Designing a nanobody against the cell division protein BolA

The site on BolA, a protein from Gammaproteobacteria, poses a mixed chemical problem: its helices, strands and loops place charged and polar groups beside hydrophobic ones. A binder has to cover nonpolar surface without burying polar groups that have no partner.

Target sequence: METNQVETLLKDALSLDEIIVKANGSHYEVIAVGTCFDGLRRLKREQLIYGPLMDTIKDGTIHAVSIRAFTPDEWQKERKFILPQ

Starting nanobody: QVQLVESGGGLVQAGDSLRLSCAASGRTDDDYIMGWFRQALGKEREFVAVIFSFIGSPYYTDSVKGRFTISRDNAKNTVYLQMNSLKPEDTAVYYCARLKLSYFDFDNLENNVDYWGQGTQVTVSS

Structure prediction before any mutation:
């Protein structure tokens, strides 16, 4: 599955300010930024991301997902430690 | 410290139904994932079902799809596995599990387990 297809699934389902998807075969890394994560603990944020992906997981296209979910305020602080400089 | 206690196992005939329960106690919170694994005699423990409780979404191994239903009662901190149309190949010890979501690998879900129950025996005779 192309990374832009994963991005589209998530953007269509969630109110995201930013999304970065990387793939290695059927293993995906998702970084998602949005106000939809305000007030949520990490496990609830991760479930929100799994929701739109569940059909793709069930059909075997996606085997593993690594999720990092940030509010916009959190992302402002963490961006430089996560993205290459 | 989390304790998981399974119940509802037993001896049944092929085609019968059973409902397993798993009560969670100790330090629990609403943001956890619960699931079921099983281990037949002489085999590796295998994934059966998990429920993403916040979004209400279940995920099953292929061999149980359409026959088993996982559900959760949030008020009781209890997860259920309704097993219909049981087959002799479903004979196993069934374990309740609590799973972490970081680095979730759907091919190796056992690696996500942080707490196991003691297990309940299900035996299906032909």
């Amino acid at each position: 599955m192309e990374t832009n297809q994963v991005e589209t699934l998530l953007k269509d389902a969630l109110s995201l300010d930013e999304i970065i998807v990387k793939a290695n075969g059927s293993h995906y890394e998702v970084i998602a930024v949005g106000t939809c994560f305000d007030g949520l603990r990490r496990l609830k944020r991760e479930q929100l991301i799994y929701g739109p992906l569940m059909d793709t997981i069930k059909d075997g296209t996606i085997h593993a997902v690594s999720i990092r979910a940030f509010t916009p305020d959190e992302w402002q602080k963490e961006r430089k430690f996560i993205l290459p400089q | 410290q989390v304790q998981l206690v399974e119940s509802g196992g037993g001896l049944v005939q092929a085609g019968d139904s059973l409902r397993l329960s798993c009560a969670a106690s100790g330090r629990t919170d609403d943001d956890y994932i619960m699931g079921w694994f099983r281990q037949a005699l002489g085999k590796e423990r295998e994934f059966v079902a998990v429920i993403f409780s916040f979004i209400g979404s279940p995920y099953y191994t292929d061999s149980v799809k359409g026959r088993f239903t996982i559900s959760r009662d949030n008020a009781k901190n209890t997860v259920y596995l309704q097993m219909n149309s049981l087959k002799p190949e479903d004979t196993a010890v069934y374990y309740c599990a609590r799973l972490k979501l970081s680095y979730f690998d759907f091919d190796n879900l056992e690696n996500n387990v942080d707490y196991w129950g003691q297990g309940t025996q299900v035996t299906v005779s032909s």

Numbering is sequential along each chain and follows no antibody scheme. All structures here are models, and every effect on binding is calculated rather than measured. Each round makes substitutions in the binder and compares the result with the template, the best design so far.

1. Q: What does Y59R/F106L do to the starting design? A: It is predicted to impair binding. In the template, Y59 in CDR2 lies against target M54 and K58, while F106 in CDR3 covers target Y50, I57 and H63. The variant cannot be placed reliably. Losing aromatic surface may matter, but the two substitutions cannot be separated.

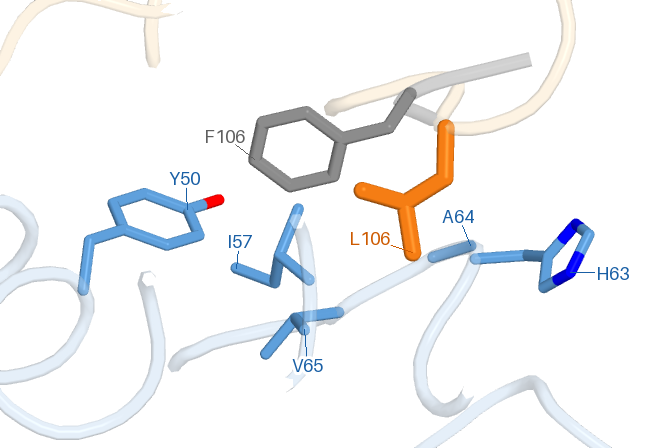
F106L near target Y50, I57 and H63, with the variant laid onto the earlier pose; old side chains are gray, new ones orange and target residues blue. Only one of the repeated predictions is pictured each time, with dashes for its possible hydrogen bonds; a bond that most other predictions lack is treated as absent in the text.

2. Q: How does D29F/D107Q compare? A: It is predicted to be neutral, and the template stays. CDR1 position 29 gives up its salt bridge to target R41, and CDR3 position 107 trades a hydrogen bond with target H63 for a faint touch on G60. Binder D31 now pairs with R41, which may compensate.

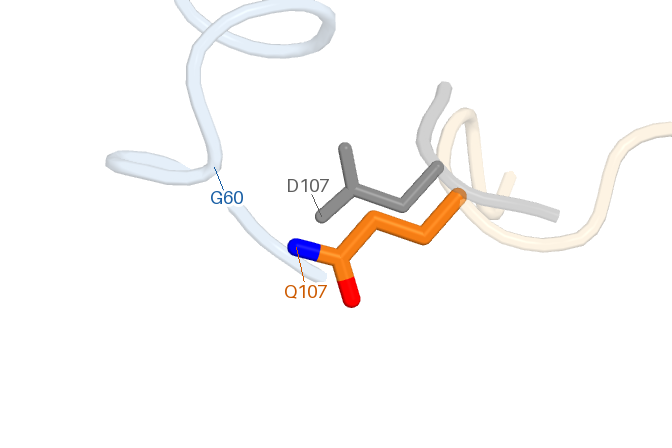
D107Q near target G60, with the old binder laid onto the new pose.

3. Q: What follows from D29Q/F54W/L101H? A: The variant scores below the template. Binder F54 in CDR2 normally nestles among target L40, K44, Q47 and L48, and L101 in CDR3 meets target L43, E46 and Y50. Bulkier rings could crowd these places, but without a dependable model of the complex the cause stays open.

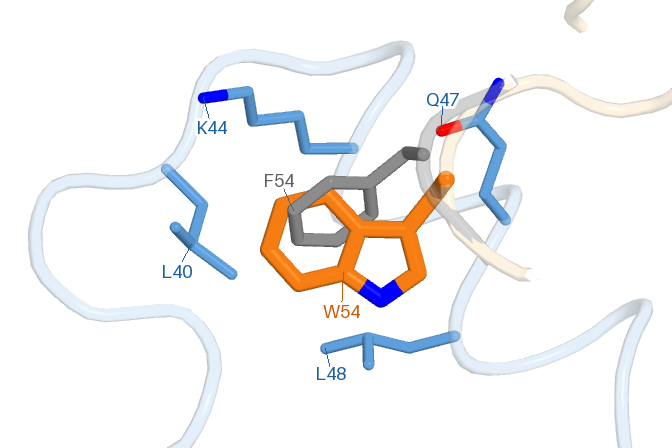
F54W beside target L40, K44, Q47 and L48.

4. Q: How does L101I/Y103W fare? A: It is expected to hurt. Isoleucine moves the branch at position 101 nearer the backbone, and tryptophan enlarges the CDR3 ring that rests on target S66. Either could disturb the loop, though the modelled arrangement is too uncertain to tell.

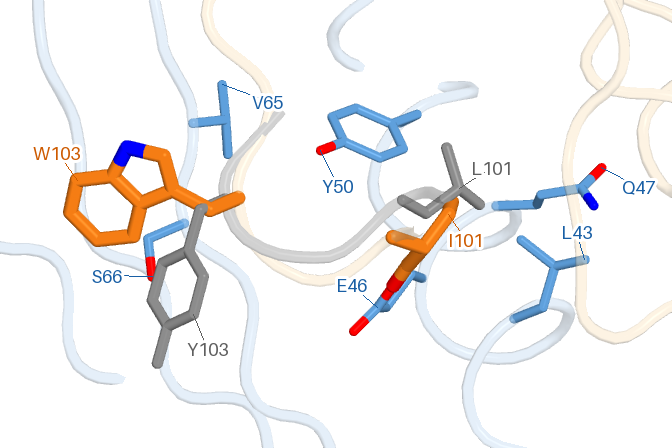
L101I/Y103W with target L43, E46, Q47, Y50, V65 and S66.

5. Q: What is the effect of S53L/D107R/E110I? A: It is predicted to improve binding and becomes the template. Binder R107 hydrogen bonds to target H63, as the aspartate did. L53 in CDR2 only grazes target Q47, and CDR3 position 110 makes no lasting contact before or after. In CDR1, the D30 and D31 backbones gain hydrogen bonds to target Q47, and D31 pairs with target R41. Those gains also appear in neutral round 2, so they cannot be the whole explanation.

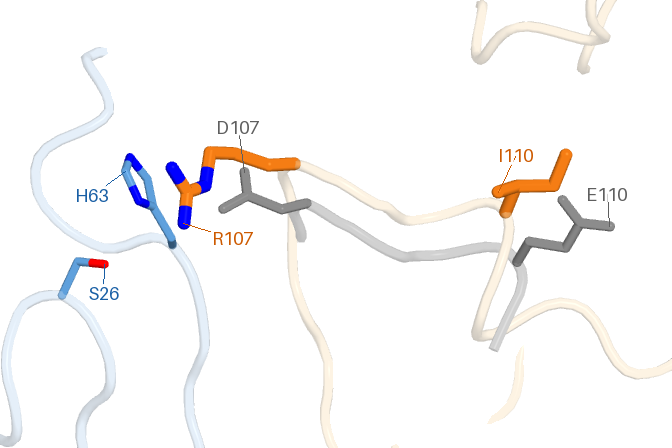
D107R/E110I with target S26 and H63.

6. Q: What happens with D30V/F54Q? A: It is predicted to be strongly deleterious. Valine cannot form the salt bridge between binder D30 and target K44, and glutamine puts a polar group where F54 covered target L40 and L48. No trustworthy pose emerges, plausibly because both charge pairing and hydrophobic cover are removed.

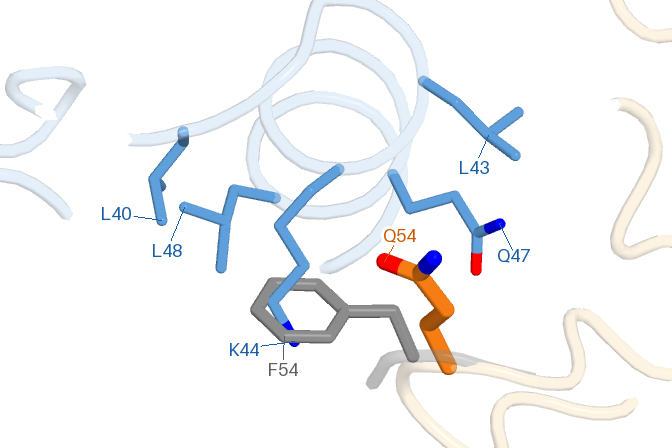
F54Q with target L40, L43, K44, Q47 and L48.

7. Q: Where does I55T/Y59R stand? A: It scores below the template. In CDR2, I55 lay against target Q47 and L48, which the smaller, polar threonine only brushes. R59 keeps target M54 but lets go of I57 and K58. Thinner hydrophobic contact probably outweighs the gains elsewhere.

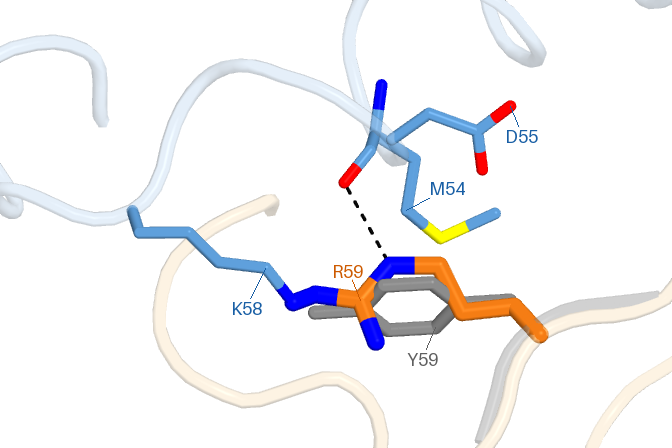
Y59R near target M54, D55 and K58, with the old binder laid onto the new pose.

8. Q: What does D31W/L101W bring? A: It is expected to hurt considerably. Binder W31 still touches target L43 and K44 but cannot form the aspartate's salt bridges with R41 and K44. W101 keeps the leucine's partners and adds a hydrogen bond to target E46, yet binder D29, D30 and I104's neighbouring"}

Correction aside, the lost charge pairing is a likely cost.

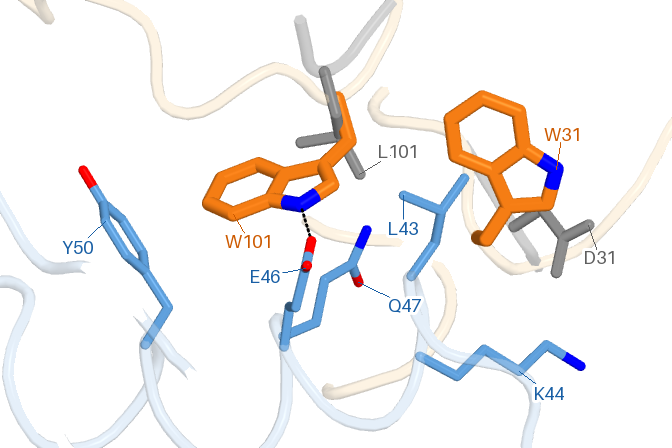
D31W/L101W with target L43, K44, E46, Q47 and Y50, the old binder laid onto the new pose.

9. Q: How does L101N/F104I perform? A: It is predicted to be beneficial and is carried forward. Binder L101 lay against target L43, Q47 and Y50; N101 instead hydrogen bonds to the L43 backbone and, through its own backbone, to Y50. I104 in CDR3 preserves the phenylalanine's contact with target Y50 and its backbone pairing with V65. The small amide may suit this spot, although the result belongs to both substitutions.

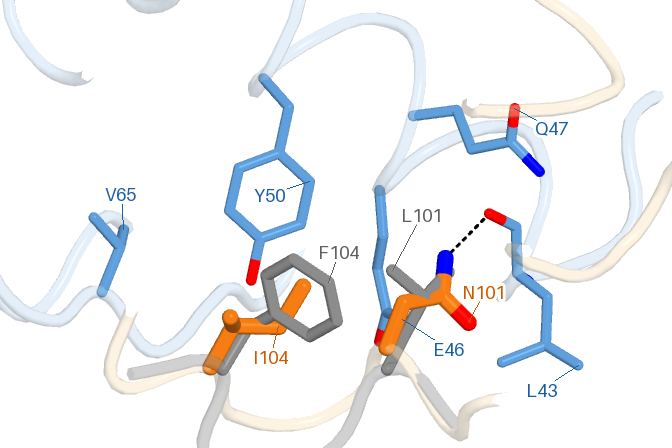
L101N/F104I with target L43, E46, Q47, Y50 and V65.

10. Q: What comes of Y32D/N101M? A: It is predicted to be harmful. In CDR1, Y32 lay against target L43 and bonded through its backbone to Q47, whereas aspartate hardly reaches either. M101 spreads over target L43, E46, Q47 and Y50 but lacks the asparagine's hydrogen bonds. Broader contact apparently fails to repay these losses.

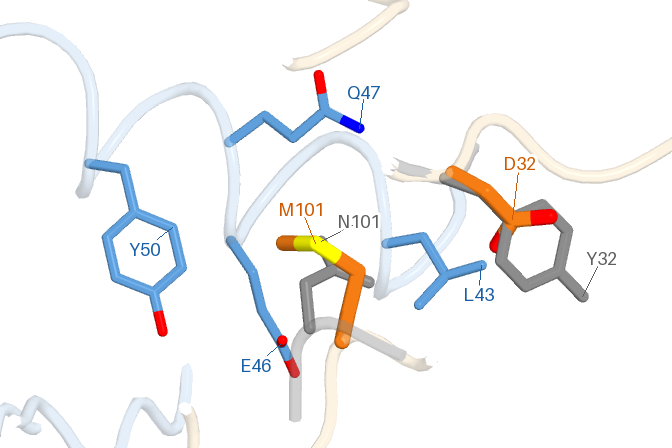
Y32D/N101M with target L43, E46, Q47 and Y50.

11. Q: How does I55V/N101L compare? A: It is predicted to impair binding. Binder V55 retains the isoleucine's contacts with target Q47 and L48. L101 returns to nonpolar contact in place of hydrogen bonds, and binder I104 loses its backbone pairing with target V65. This points toward position 101, without excluding a cost from the shorter valine.

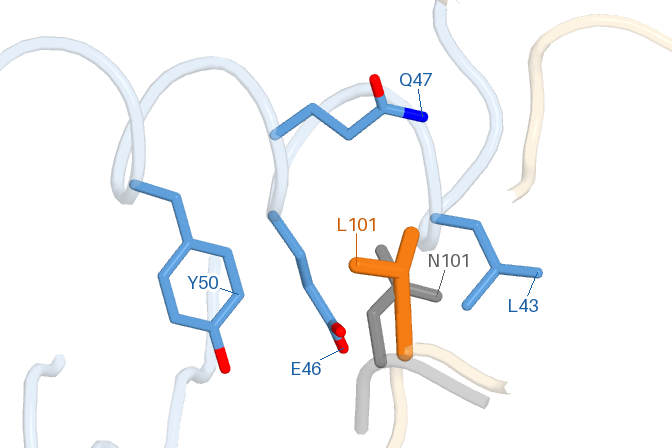
N101L with target L43, E46, Q47 and Y50.

12. Q: What does F54L/I55T/S102M do? A: It scores far below the template. Two CDR2 side chains that cover target Q47 and L48 shrink, while CDR3 position 102 grows where serine skimmed target R42, E46 and I67. The complex has no reliable arrangement, so lost cover and crowding both remain possible causes.

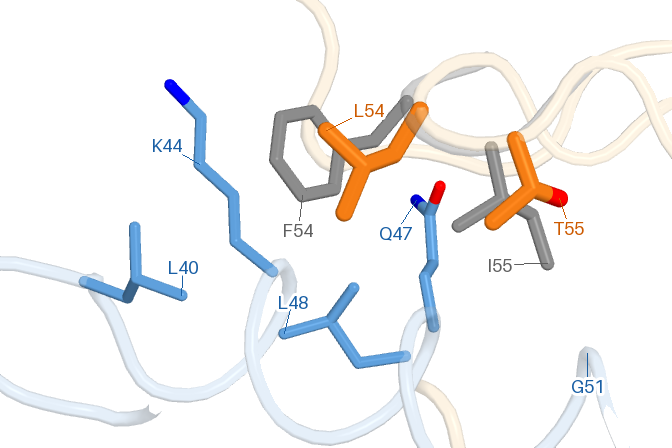
F54L/I55T with target L40, K44, Q47, L48 and G51.

13. Q: What is the outcome of D30L/Y59L? A: It is expected to hurt. Binder L30 keeps the backbone hydrogen bond to target Q47 but forfeits the salt bridge to K44. L59 reaches target M54, I57 and K58, just as tyrosine did. The missing charge is a plausible cause, though CDR3 also loses contacts with target A64 and V65.

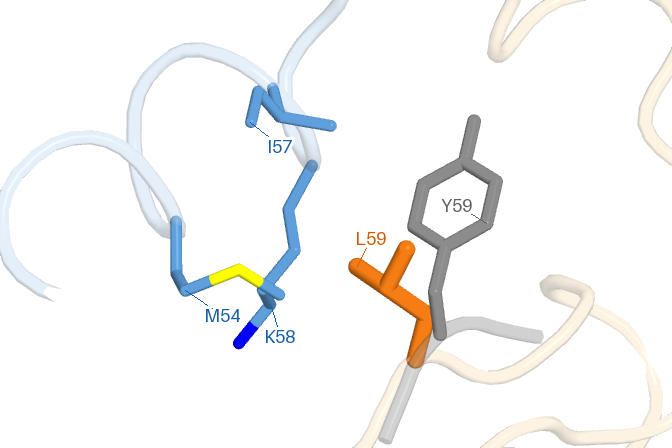
Y59L with target M54, I57 and K58.

14. Q: How does D29F/P58M fare? A: It is expected to help, and the variant becomes the template. Binder position 29 has no persistent partner before or after, and CDR2 position 58 still only skims target M54 and K58. Elsewhere, binder S57 meets target M54, and S102 hydrogen bonds to target E46 and pairs backbones with I67. The substitutions' own contacts do not explain the gain, which may be indirect.

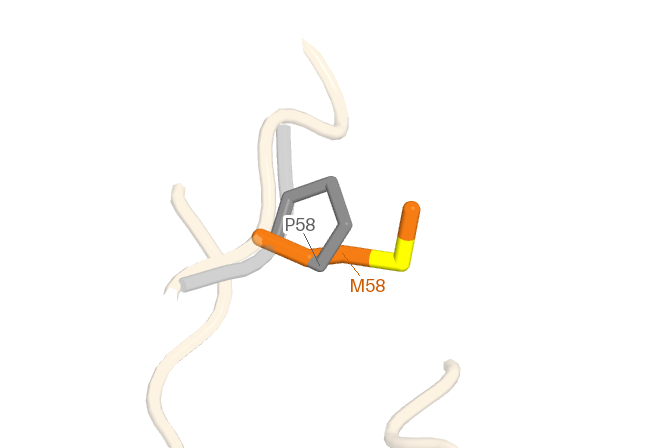
P58M, with no target residue close enough to be drawn.

15. Q: What about Y59R/N101D? A: It is predicted to be harmless, with no clear gain, so the template stays. Binder R59 retains only target K58. D101 still touches target L43 and exchanges the asparagine's hydrogen bonds for one from its backbone to R42. An acid near that arginine might offset lost contacts. Y59R, also present in rounds 1 and 7, is evidently tolerable in some company.

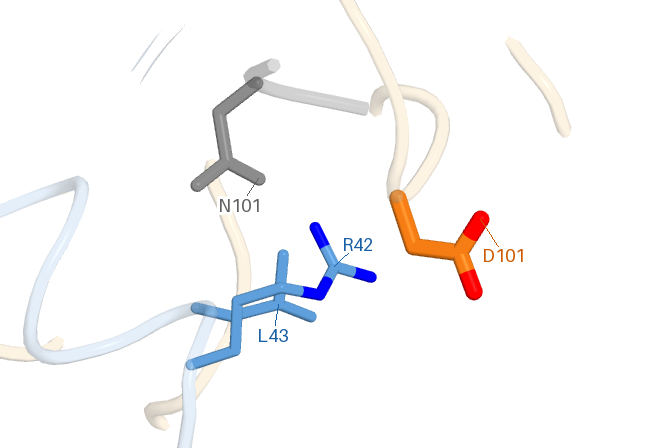
N101D near target R42 and L43, with the old binder laid onto the new pose.

16. Q: What results from Y32I/S57N? A: The pair is predicted to impair binding severely. Binder I32 keeps the backbone bond to target Q47 but no longer covers L43, while N57 in CDR2 touches target M54 as serine did. Binder T28, D30 and D31 each lose a contact, suggesting that the tyrosine helps position CDR1.

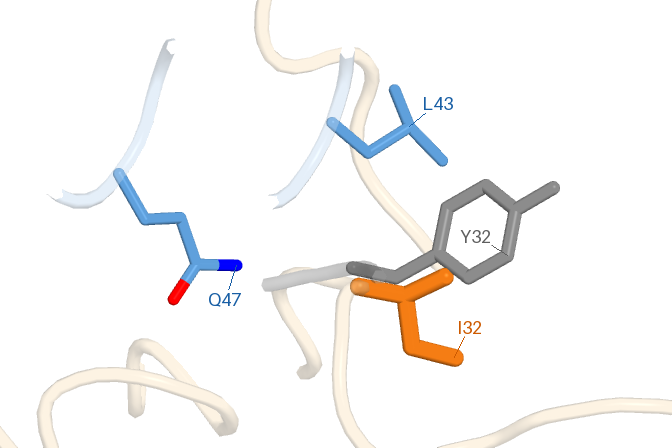
Y32I with target L43 and Q47.

17. Q: Where does S57Y/D105G/F106Y stand? A: It scores far below the template. Binder Y57 adds a hydrogen bond to target K58, but G105 in CDR3 nearly loses target A64. Y106 keeps target I57 while giving up Y50 and the backbone pairing with H63. Glycine's flexibility or the added hydroxyl may unseat this stretch.

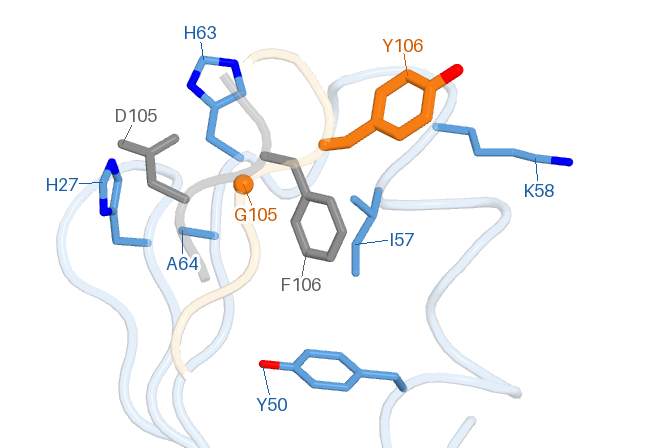
D105G/F106Y with target H27, Y50, I57, K58, H63 and A64.

18. Q: What is the effect of I55R/Y59H/Y103A? A: It is predicted to be very harmful. Binder R55 keeps target L48 but loses Q47, and H59 retains only target M54. Y103 hydrogen bonded to target H27 and lay across A64, V65 and S66, a span that alanine cannot match. All three lose contact, so the cost may be shared.

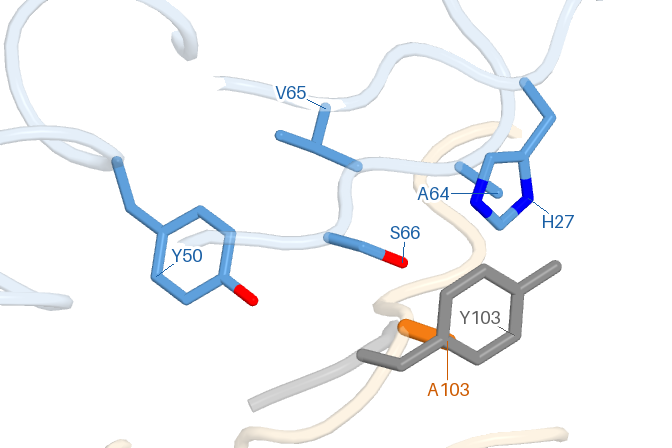
Y103A with target H27, Y50, A64, V65 and S66.

The best design overall comes from round 14 and carries D29F/S53L/P58M/L101N/F104I/D107R/E110I. It scores far above the starting design, and its interface is modelled with confidence.

Final nanobody: QVQLVESGGGLVQAGDSLRLSCAASGRTFDDYIMGWFRQALGKEREFVAVIFLFIGSMYYTDSVKGRFTISRDNAKNTVYLQMNSLKPEDTAVYYCARLKNSYIDFRNLINNVDYWGQGTQVTVSS

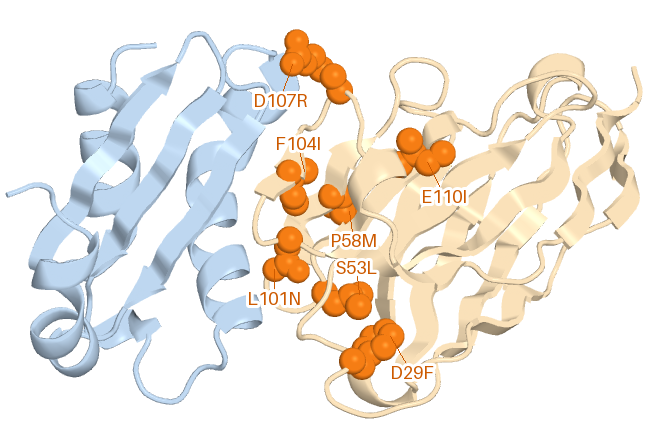
The whole final complex, with the target pale blue, the binder pale orange and side chains that differ from the start as orange spheres.

What does this target want? Since substitutions always come in groups, the preferences are inferences. The predictions favor acids at binder positions 30 and 31, facing target R41 and K44, and tyrosine at 32 against target L43. In CDR2 they favor phenylalanine at 54 and isoleucine at 55 around target Q47 and L48, with tyrosine at 59 over target M54, I57 and K58. Backbone groups from both loops hydrogen bond to target Q47.

In CDR3, the predictions favor a small polar residue at 101, serine at 102 and tyrosine at 103. Isoleucine at 104 and phenylalanine at 106 cover target Y50, while the backbones of binder 102, 104 and 106 pair with target I67, V65 and H63. Arginine at 107 reaches target H27 and H63. The predictions disfavor removing the acids at 30 and 31, replacing the rings at 32, 54, 103 or 106, shrinking or charging 55, and putting a bulky or hydrophobic side chain at 101.